# Mutating an antibody against a Chitinophaga T9SS protein

The target was the T9SS C-terminal target domain-containing protein from Chitinophaga: MYCWSLLFFIHINVTDMQQLPANKGRVRIQVPSLAFEQGTVQCTIYDAQQMPVRMIPLEAGHVRGVYTLQLASLPSGEYTVQVKGQQLAVKLEH

The starting antibody Fv, numbered sequentially along each chain, was: VH: EVKLEESGGGLVQPGGSMKLSCVASGFTNNNYIMNWVRQSPEKGLEWVAEIMVLTSGDVTYYAESVKGRFTISSDKSKRSVYLQMNNLRAEDTGIYFCSLLVLDNDYWGQGTLVTVSS VL: QAVVTQESALTTSPGETVTLTCRSSTGIVDDKHYVNWVQEKPDHLFTGLIGGTDNRVPGVPARFSGSLIGDKAALTITGAQTDDEAIYFCALGIKDTMVFGGGTKLTVL

Computed backbone of the complex, before any changes:
């Protein structure tokens, strides 16, 4: 008997989140589902060691679900952005 | 190189119907946004409809002036978007452009003329 | 109903810096409005310049830049050229609609 991670099978379903072009020290993301929502949604940034390094409240309802994250205080590198159980690998460059 | 080509414009009587097509090429992204925008001397540029083409399913938006009369749709396999226009009015006359938004990059076609006249 | 307002006409000279503005009747223009800038040349030739406030579309000259200044969106041309003579439109997303400005006719003398 083995236990499948529900997250693993859910992620076989395609995510709509994507990274957009941005100026140095920033990460732009698109989260299309947030264009249809109201209220505040938590965005968590994980480093390469899967440690949470930022928690950012996103105001839902941005046109086309586009958000600019100001991350100049973090080192350049790879990060994971998590919003509403969806994850996106992003690159931060300076 | 991203390219867009509109087709299907022409002359139609008030109350008639017409379907516009737009074919986009030169990109490989699975998620993108397409818009119909029209231009007339009376109103300048006027947004008509948007489709967000998403792997999870398409999302559509319409200008109030066209709700219930116009339908935007996509064929992902052909990289195409369509605008079905029903119950056309004289004020729908104009040059209809499709535009593609992919990774914040906005591309426009050359337009197709729609004339609604008796 | 939201109204997006741009300068109707501006005149500049080659080499000068010119800034076009885009204002909304609904209030402050910021990143949630997804500001686009588009250039129109004869005959009805539209070229996207800026998407999402400040993203320059590939192939657009570096002299074009987008920003937010005060309560408005702005398109700045640093070192204008004679072939920049055109009509410039901004577009804003407001709730579930997109609204175009009336366009700015830029003359380069």
């Amino acid at each position: 008997m083995y236990c499948w991670s529900l997250l693993f099978f859910i992620h076989i379903n395609v995510t709509d989140m994507q990274q957009l072009p941005a100026n140095k020290g920033r990460v732009r993301i698109q989260v299309p589902s947030l264009a249809f929502e109201q209220g505040t949604v938590q965005c968590t940034i994980y480093d390469a060691q899967q440690m949470p390094v930022r928690m950012i409240p996103l105001e839902a309802g941005h046109v086309r679900g586009v958000y600019t994250l100001q991350l100049a205080s973090l080192p350049s590198g790879e990060y994971t952005v998590q919003v509403k159980g969806q994850q996106l690998a992003v690159k931060l460059e300076h | 190189e991203v390219k867009l080509e509109e087709s299907g414009g022409g002359l139609v009587q008030p109350g008639g119907s017409m379907k516009l097509s737009c074919v986009a090429s030169g990109f490989t992204n699975n998620n993108y946004i397409m818009n119909w925008v029209r231009q007339s001397p009376e109103k300048g540029l006027e947004w008509v409809a948007e489709i967000m083409v998403l792997t999870s399913g398409d999302v559509t938006y319409y200008a109030e002036s066209v709700k219930g009369r116009f339908t935007i749709s996509s064929d992902k396999s052909k990289r195409s978007v369509y605008l079905q226009m029903n119950n056309l009015r004289a004020e729908d006359t104009g040059i209809y452009f499709c535009s593609l938004l992919v990774l914040d990059n906005d591309y426009w076609g050359q337009g197709t003329l729609v004339t609604v006249s008796s | 109903q939201a109204v997006v307002t741009q300068e109707s006409a501006l005149t500049t000279s080659p080499g000068e810096t010119v800034t076009l503005t885009c204002r909304s009747s609904t209030g402050i223009v910021d990143d949630k409005h997804y500001v686009n800038w588009v250039q129109e040349k004869p005959d009805h030739l539209f070229t996207g310049l800026i998407g999402g406030t400040d993203n320059r579309v590939p192939g657009v000259p570096a002299r074009f830049s987008g920003s937010l200044i005060g309560d408005k969106a702005a398109l700045t041309i640093t070192g204008a050229q004679t072939d920049d003579e055109a009509i410039y439109f901004c577009a804003l997303g407001i709730k579930d609609t997109m609204v175009f400005g009336g366009g700015t006719k830029l003359t380069v003398l």

All structures and effects on binding described here were predicted by a model, not measured in a laboratory.

## The centre and edges of the site

The first mutant changed VH asparagine 35 to glycine and VL glycine 93 to arginine. The old residues only grazed target Arg64 and Val63, respectively. It scored far below the starting design, which remained the current lead. No reliable complex emerged, but placing a positive charge near target Arg64 may have caused repulsion.

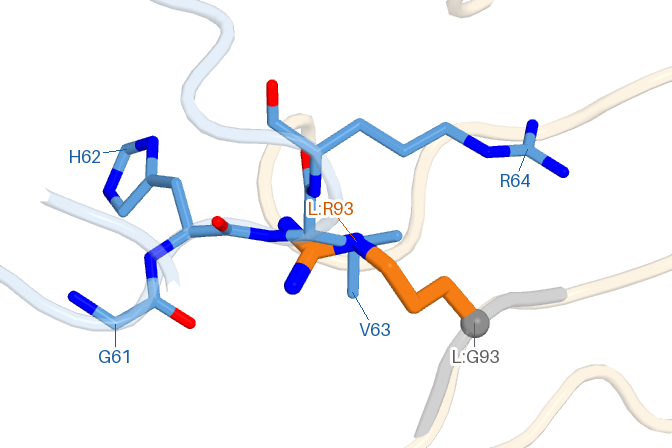
VL glycine 93 to arginine, overlaid on the earlier pose near target Val63 and Arg64, with the old residue gray, the new one orange and the target's blue. These views use one predicted model apiece and draw its polar contacts as dashes; the text goes by what most predictions agree on, which may be fewer bonds.

Next came VH asparagine 31 to isoleucine and VL aspartate 54 to tryptophan. The asparagine had hydrogen-bonded to the backbone of target Asp16, and the aspartate had formed a salt bridge with target Arg26. This mutant scored far above the start and became the current lead. VH Ile31 lay against target Asp16 and Gln18, while VL Trp54 covered target Asn23, Arg26 and Arg28. Burying surface probably repaid the lost polar bonds, though neither mutation could be credited alone.

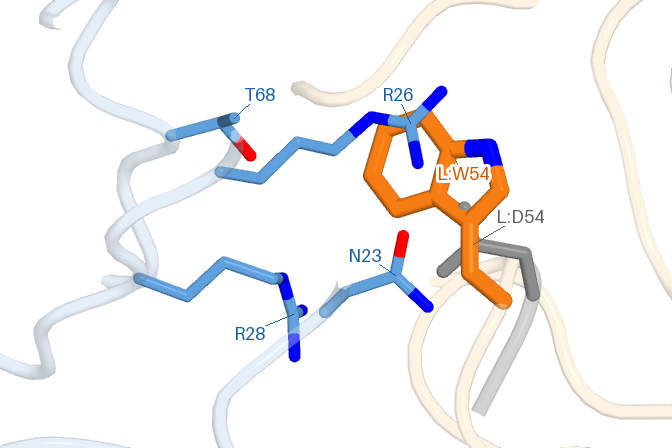
VL aspartate 54 to tryptophan, beside target Asn23, Arg26 and Arg28.

VH isoleucine 31 to histidine and VH leucine 54 to tyrosine replaced residues resting on target Asp16 and Gln18, and on target Pro32, respectively. The pair was predicted to be harmful. VH His31 hydrogen-bonded to the backbone of target Asp16, and VH Tyr54 to target Gln30. These gains apparently could not offset losing the packing on target Gln18 and a bond from VH Thr55 to target Asp16.

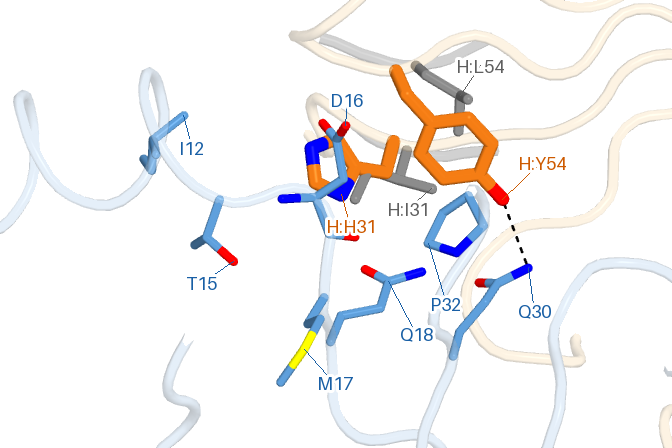
VH isoleucine 31 to histidine and leucine 54 to tyrosine, near target Asp16, Gln18, Gln30 and Pro32.

## Around target Arg64 and Asp16

Another mutant combined VH asparagine 35 to glutamate with VH leucine 101 to glutamine. The asparagine had brushed target Arg64, and the leucine had packed against it. The result scored below the current lead. Target Arg64 gained a salt bridge from VH Glu35 and a hydrogen bond from VH Gln101, but VL Lys32 lost its backbone bond to target Val63. Stripping water from the new polar groups may have cost more than their bonds returned.

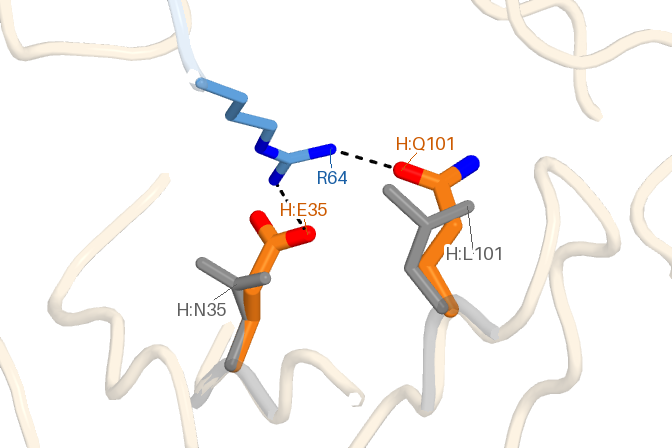
VH leucine 101 to glutamine and asparagine 35 to glutamate, around target Arg64.

VH isoleucine 31 to tyrosine was paired with VH serine 56 to aspartate. The isoleucine had touched target Asp16 and Gln18, and the serine had hydrogen-bonded to that same Asp16. This was predicted to be very harmful. VH Tyr31 kept only the Asp16 contact, and VH Asp56 lost the serine's bonds, merely skimming target Ile12. Repulsion between the aspartates was a plausible contributor.

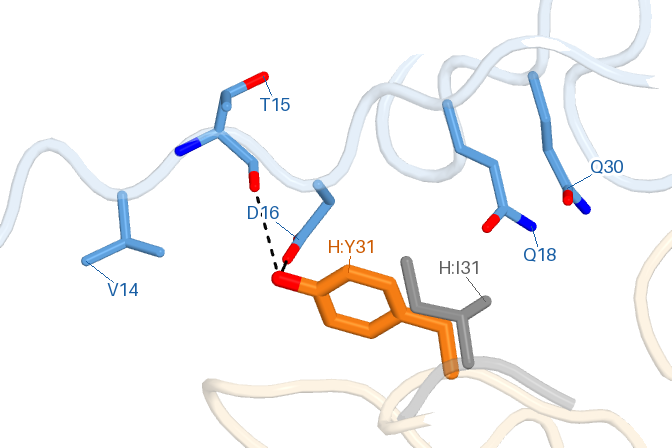
VH isoleucine 31 to tyrosine, with target Asp16, Gln18 and Gln30.

In VL, tyrosine 34 to methionine came with methionine 98 to aspartate. The tyrosine had spanned target Val63, Arg64 and Val66, while the methionine just reached Arg64. The mutant scored below the current lead. VL Asp98 formed a salt bridge with target Arg64, but target Val63 lost both its packing with VL position 34 and its backbone bond to VL Lys32. A flexible chain may have covered this patch less well than a ring.

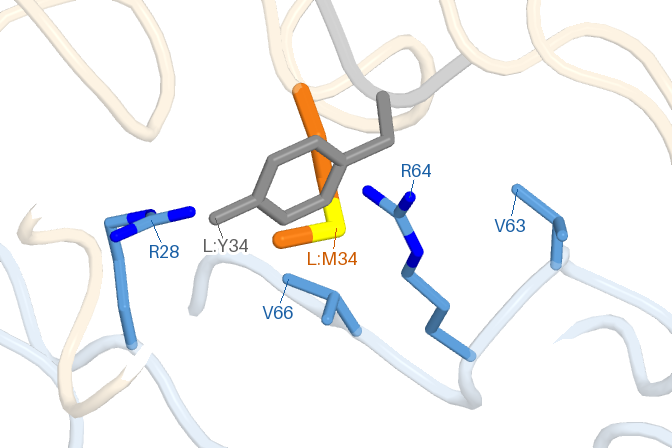
VL tyrosine 34 to methionine, facing target Val63, Arg64 and Val66.

VH leucine 54 to serine and VL tyrosine 34 to tryptophan altered one residue lying on target Pro32 and another on target Val63, Arg64 and Val66. Predicted to be helpful, both were carried forward. VH Ser54 kept target Pro32 and added a hydrogen bond to target Asp16, while VL Trp34 lay over target Val63 and Arg64. VH Ile31 now also reached target Met17 and Gln30 and made a backbone bond to target Gln18, although VH Leu101 and VL Lys32 lost contacts. The smaller serine may have let the VH loops settle closer.

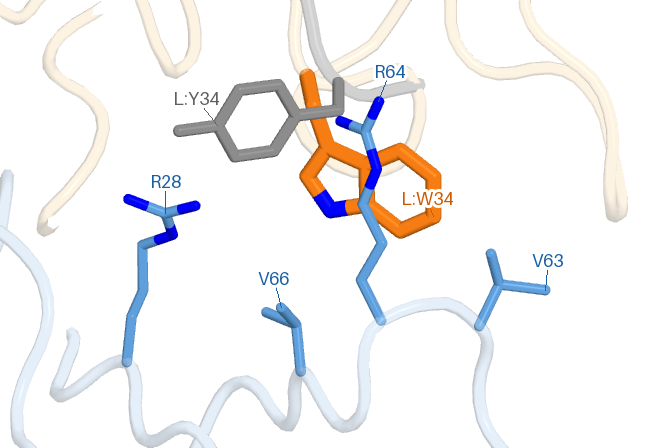
VL tyrosine 34 to tryptophan near target Val63, Arg64 and Val66, with the old binder overlaid on the new pose.

## The VH loops and the VL rim

VH isoleucine 31 to arginine was tried with VL aspartate 96 to tyrosine. The isoleucine sat among target Asp16, Met17, Gln18, Gln30 and Pro32, whereas the aspartate hardly met target Val63. The mutant scored far below the current lead. It could not be placed with confidence, so contacts offered no explanation, though arginine may have been too long for the isoleucine's niche.

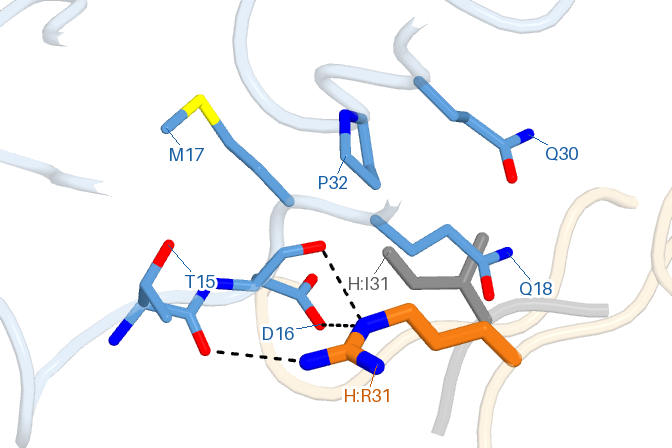
VH isoleucine 31 to arginine, among target Asp16, Met17, Gln18, Gln30 and Pro32.

Then came VH asparagine 35 to aspartate and VH serine 56 to alanine. The asparagine had grazed target Arg64; the serine had bonded to target Asp16 and touched target Ser33 and Phe36. The pair was predicted to be harmless but no gain, and was not kept. VH Asp35 stayed marginal, while VH Ala56 retained the backbone bond to target Asp16 and rested on target Pro32 and Ser33. The serine hydroxyl seemed dispensable, although new bonds from VL Asp31 to target Thr68 and Gln70 may have compensated.

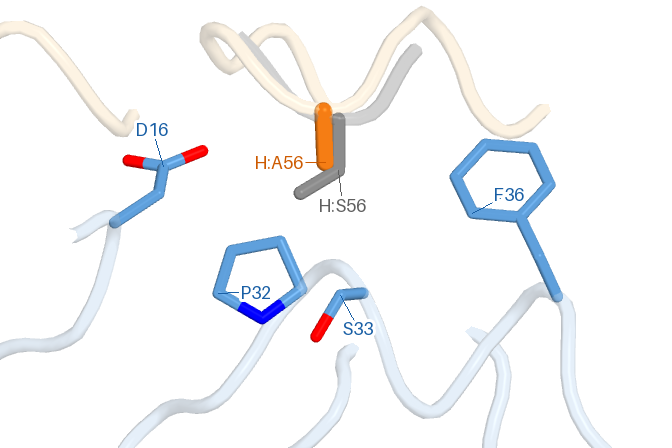
VH serine 56 to alanine, beside target Asp16, Pro32, Ser33 and Phe36.

VH aspartate 58 to tyrosine and VL aspartate 96 to lysine changed residues in faint contact with target Phe36 and Val63, respectively. The mutant scored about level with the current lead, which stayed. VH Tyr58 remained peripheral, and VL Lys96 leaned on target Val63. These positions were probably exposed enough to tolerate a change of charge.

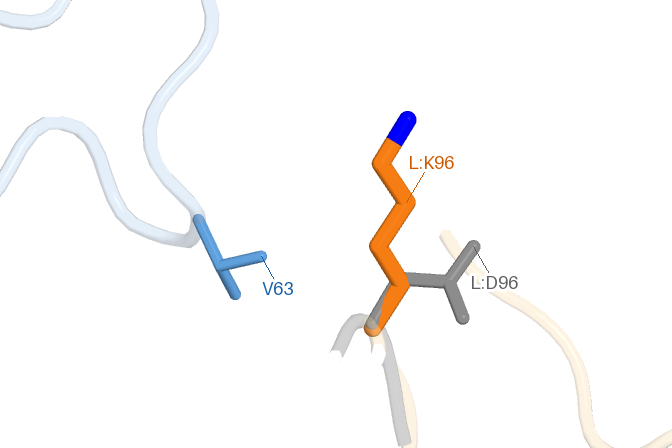
VL aspartate 96 to lysine, next to target Val63.

VH serine 54 to leucine and VL tryptophan 54 to aspartate restored two starting residues. The serine had bonded to target Asp16 and touched target Pro32, and the tryptophan now lay on target Asn23. The reversal was predicted to be very harmful. VL Asp54 regained its salt bridge to target Arg26 and bonded to target Asn23, but VH Leu54 offered only packing, and VH Ile31 lost its recently added contacts. This fitted the idea that a small residue at VH 54 let its neighbours approach.

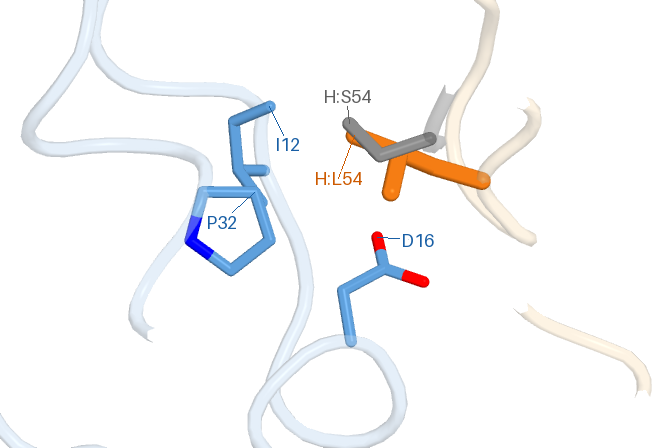
VH serine 54 to leucine, with target Ile12, Asp16 and Pro32.

The next mutant carried VH isoleucine 33 to valine and VH serine 56 to tyrosine. The isoleucine had pressed on target Arg64, and the serine had engaged target Asp16, Ser33 and Phe36. It scored below the current lead. Both new residues kept those partners, although VH Tyr56 hydrogen-bonded to target Asp16 only through its backbone. Alanine had been tolerated with the same loss, so the tyrosine's bulk or the valine's shorter reach seemed likelier causes.

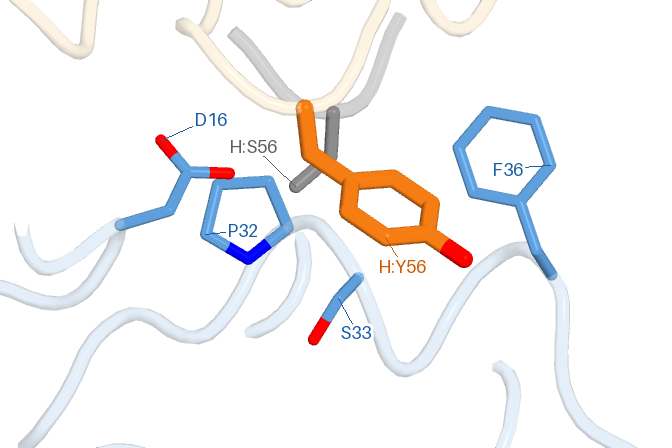
VH serine 56 to tyrosine, near target Asp16, Ser33 and Phe36.

VH isoleucine 31 to tryptophan and VH isoleucine 33 to glutamate replaced the residue nestled between target Gln18 and Pro32 and the one against target Arg64. Together they scored far below the current lead. The prediction gave no dependable arrangement. Tryptophan may have overfilled the niche, or glutamate may have removed useful nonpolar packing.

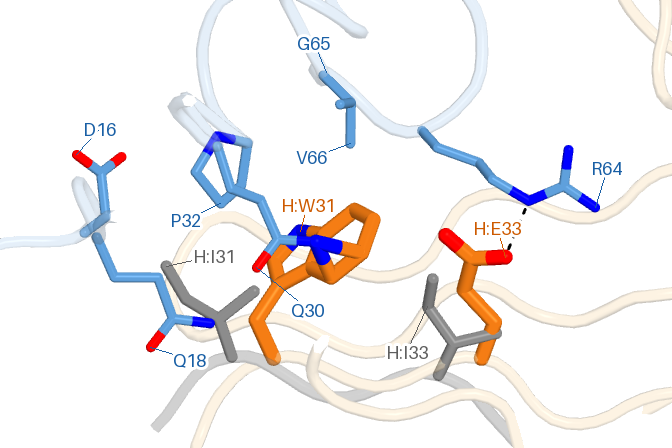
VH isoleucine 31 to tryptophan and isoleucine 33 to glutamate, with target Asp16, Gln18, Pro32 and Arg64.

## From target Val63 to Pro21 and Pro32

VH methionine 34 to valine and VL glycine 93 to methionine involved residues with no consistent target contact. The mutant scored above the current lead and replaced it. VH Val34 still stayed off the target, but VL Met93 reached target Val63 and Arg64, as VL Trp34 let go of the latter. VH Asn29 also gained a hydrogen bond to target Gln18. Methionine plausibly filled a gap without the charge that arginine had brought there, though an indirect effect of the valine remained possible.

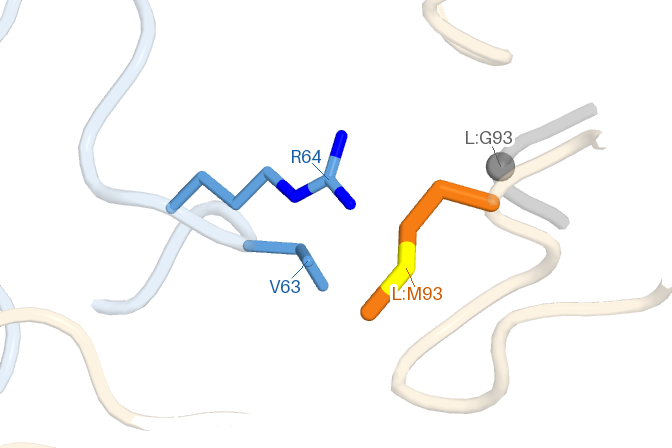
VL glycine 93 to methionine, beside target Val63 and Arg64.

VH isoleucine 31 to valine, in the niche by target Gln18, accompanied VL asparagine 55 to proline, against target Pro21. The combination was predicted to be harmful. VL Pro55 kept its contact, while VH Val31 held the backbone bond but no longer packed against target Met17 or Gln18. Valine was perhaps a carbon too short, although proline could also have strained its loop.

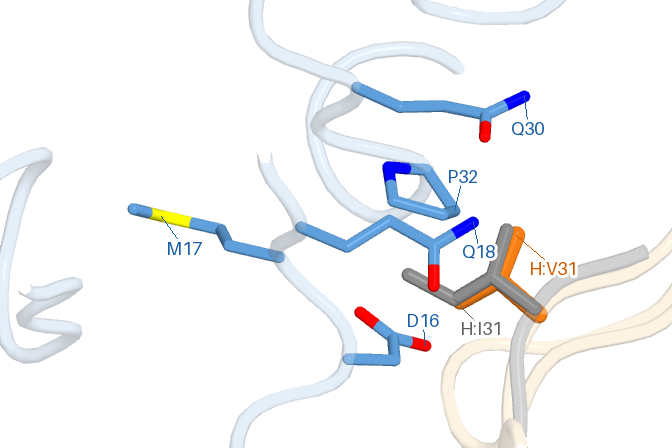
VH isoleucine 31 to valine, among target Asp16, Met17, Gln18, Gln30 and Pro32.

VH isoleucine 33 to tryptophan was combined with VH aspartate 104 to tyrosine. The isoleucine had touched target Arg64, and the aspartate had met target Pro21 and formed a salt bridge with target Arg28. This mutant scored far below the current lead. VH Trp33 spread onto target Gln30 and Pro32, and VH Tyr104 reached target Leu20 but traded the salt bridge for a hydrogen bond. The binder shifted, and VH Glu50 and Met52 lost their packing on target Arg64, suggesting that the rings had disrupted the fit.

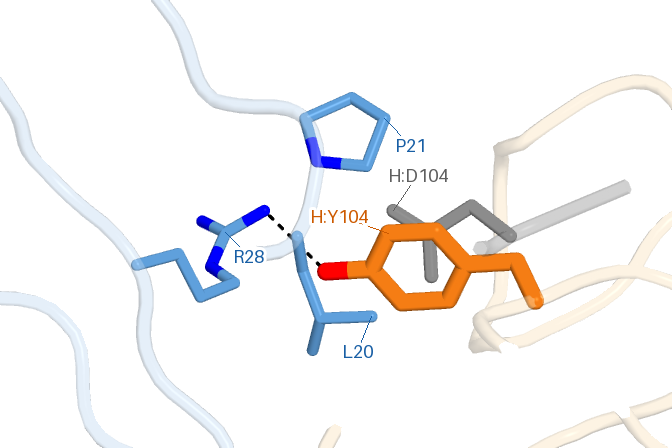
VH aspartate 104 to tyrosine, near target Leu20, Pro21 and Arg28.

VH methionine 52 to tyrosine came with VL methionine 98 to aspartate. The former methionine had bridged target Pro32 and Arg64, while the latter only brushed Arg64. The pair was predicted to be very harmful. VH Tyr52 kept its partners and bonded to the backbone of target Arg64, VL Asp98 formed no salt bridge, and VL Trp34 swapped target Val63 for Arg64. The contacts hardly explained so large a drop, though an unpaired charge may have contributed.

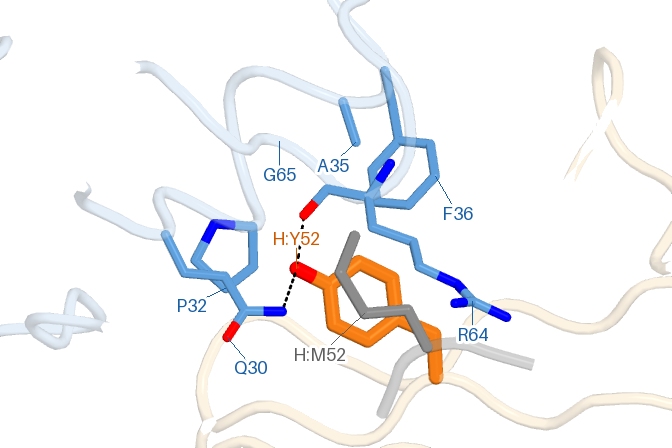
VH methionine 52 to tyrosine, with target Pro32, Phe36 and Arg64.

## The whole interface

The best design carried VH Ile31, Val34 and Ser54 with VL Trp34, Trp54 and Met93. It scored far above the start and had a confidently predicted interface: VH: EVKLEESGGGLVQPGGSMKLSCVASGFTNNIYIVNWVRQSPEKGLEWVAEIMVSTSGDVTYYAESVKGRFTISSDKSKRSVYLQMNNLRAEDTGIYFCSLLVLDNDYWGQGTLVTVSS VL: QAVVTQESALTTSPGETVTLTCRSSTGIVDDKHWVNWVQEKPDHLFTGLIGGTWNRVPGVPARFSGSLIGDKAALTITGAQTDDEAIYFCALMIKDTMVFGGGTKLTVL

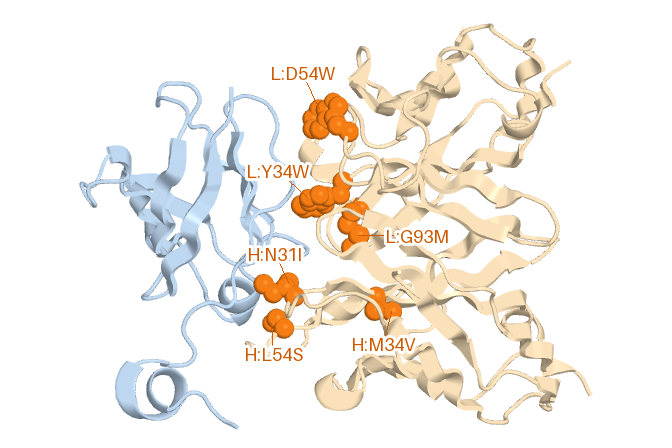
The final complex, with the target pale blue, the binder pale orange and the mutated side chains as orange spheres.

Because mutations came in pairs, preferences at single positions remained inferences. The predictions favored a medium-sized nonpolar residue at VH 31, between target Gln18 and Pro32, and every mutant replacing that isoleucine scored lower. Near target Asp16, they favored small, uncharged residues able to hydrogen-bond, namely VH Ser54, Thr55 and Ser56, with alanine tolerated at 56.

Around target Val63 and Arg64, they favored the salt bridge from VH Glu50 amid nonpolar packing from VH Ile33, VH Met52, VL Trp34 and VL Met93. VH Asp104 and VL Asp31 answered the charges of target Arg28 and Arg26, respectively. Designs fared better with tryptophan than aspartate at VL 54, although it was not among the final contacts.

The predictions argued against adding further charge around target Arg64, placing an acid beside target Asp16, or forcing large rings into snug VH positions, even when those changes created new contacts.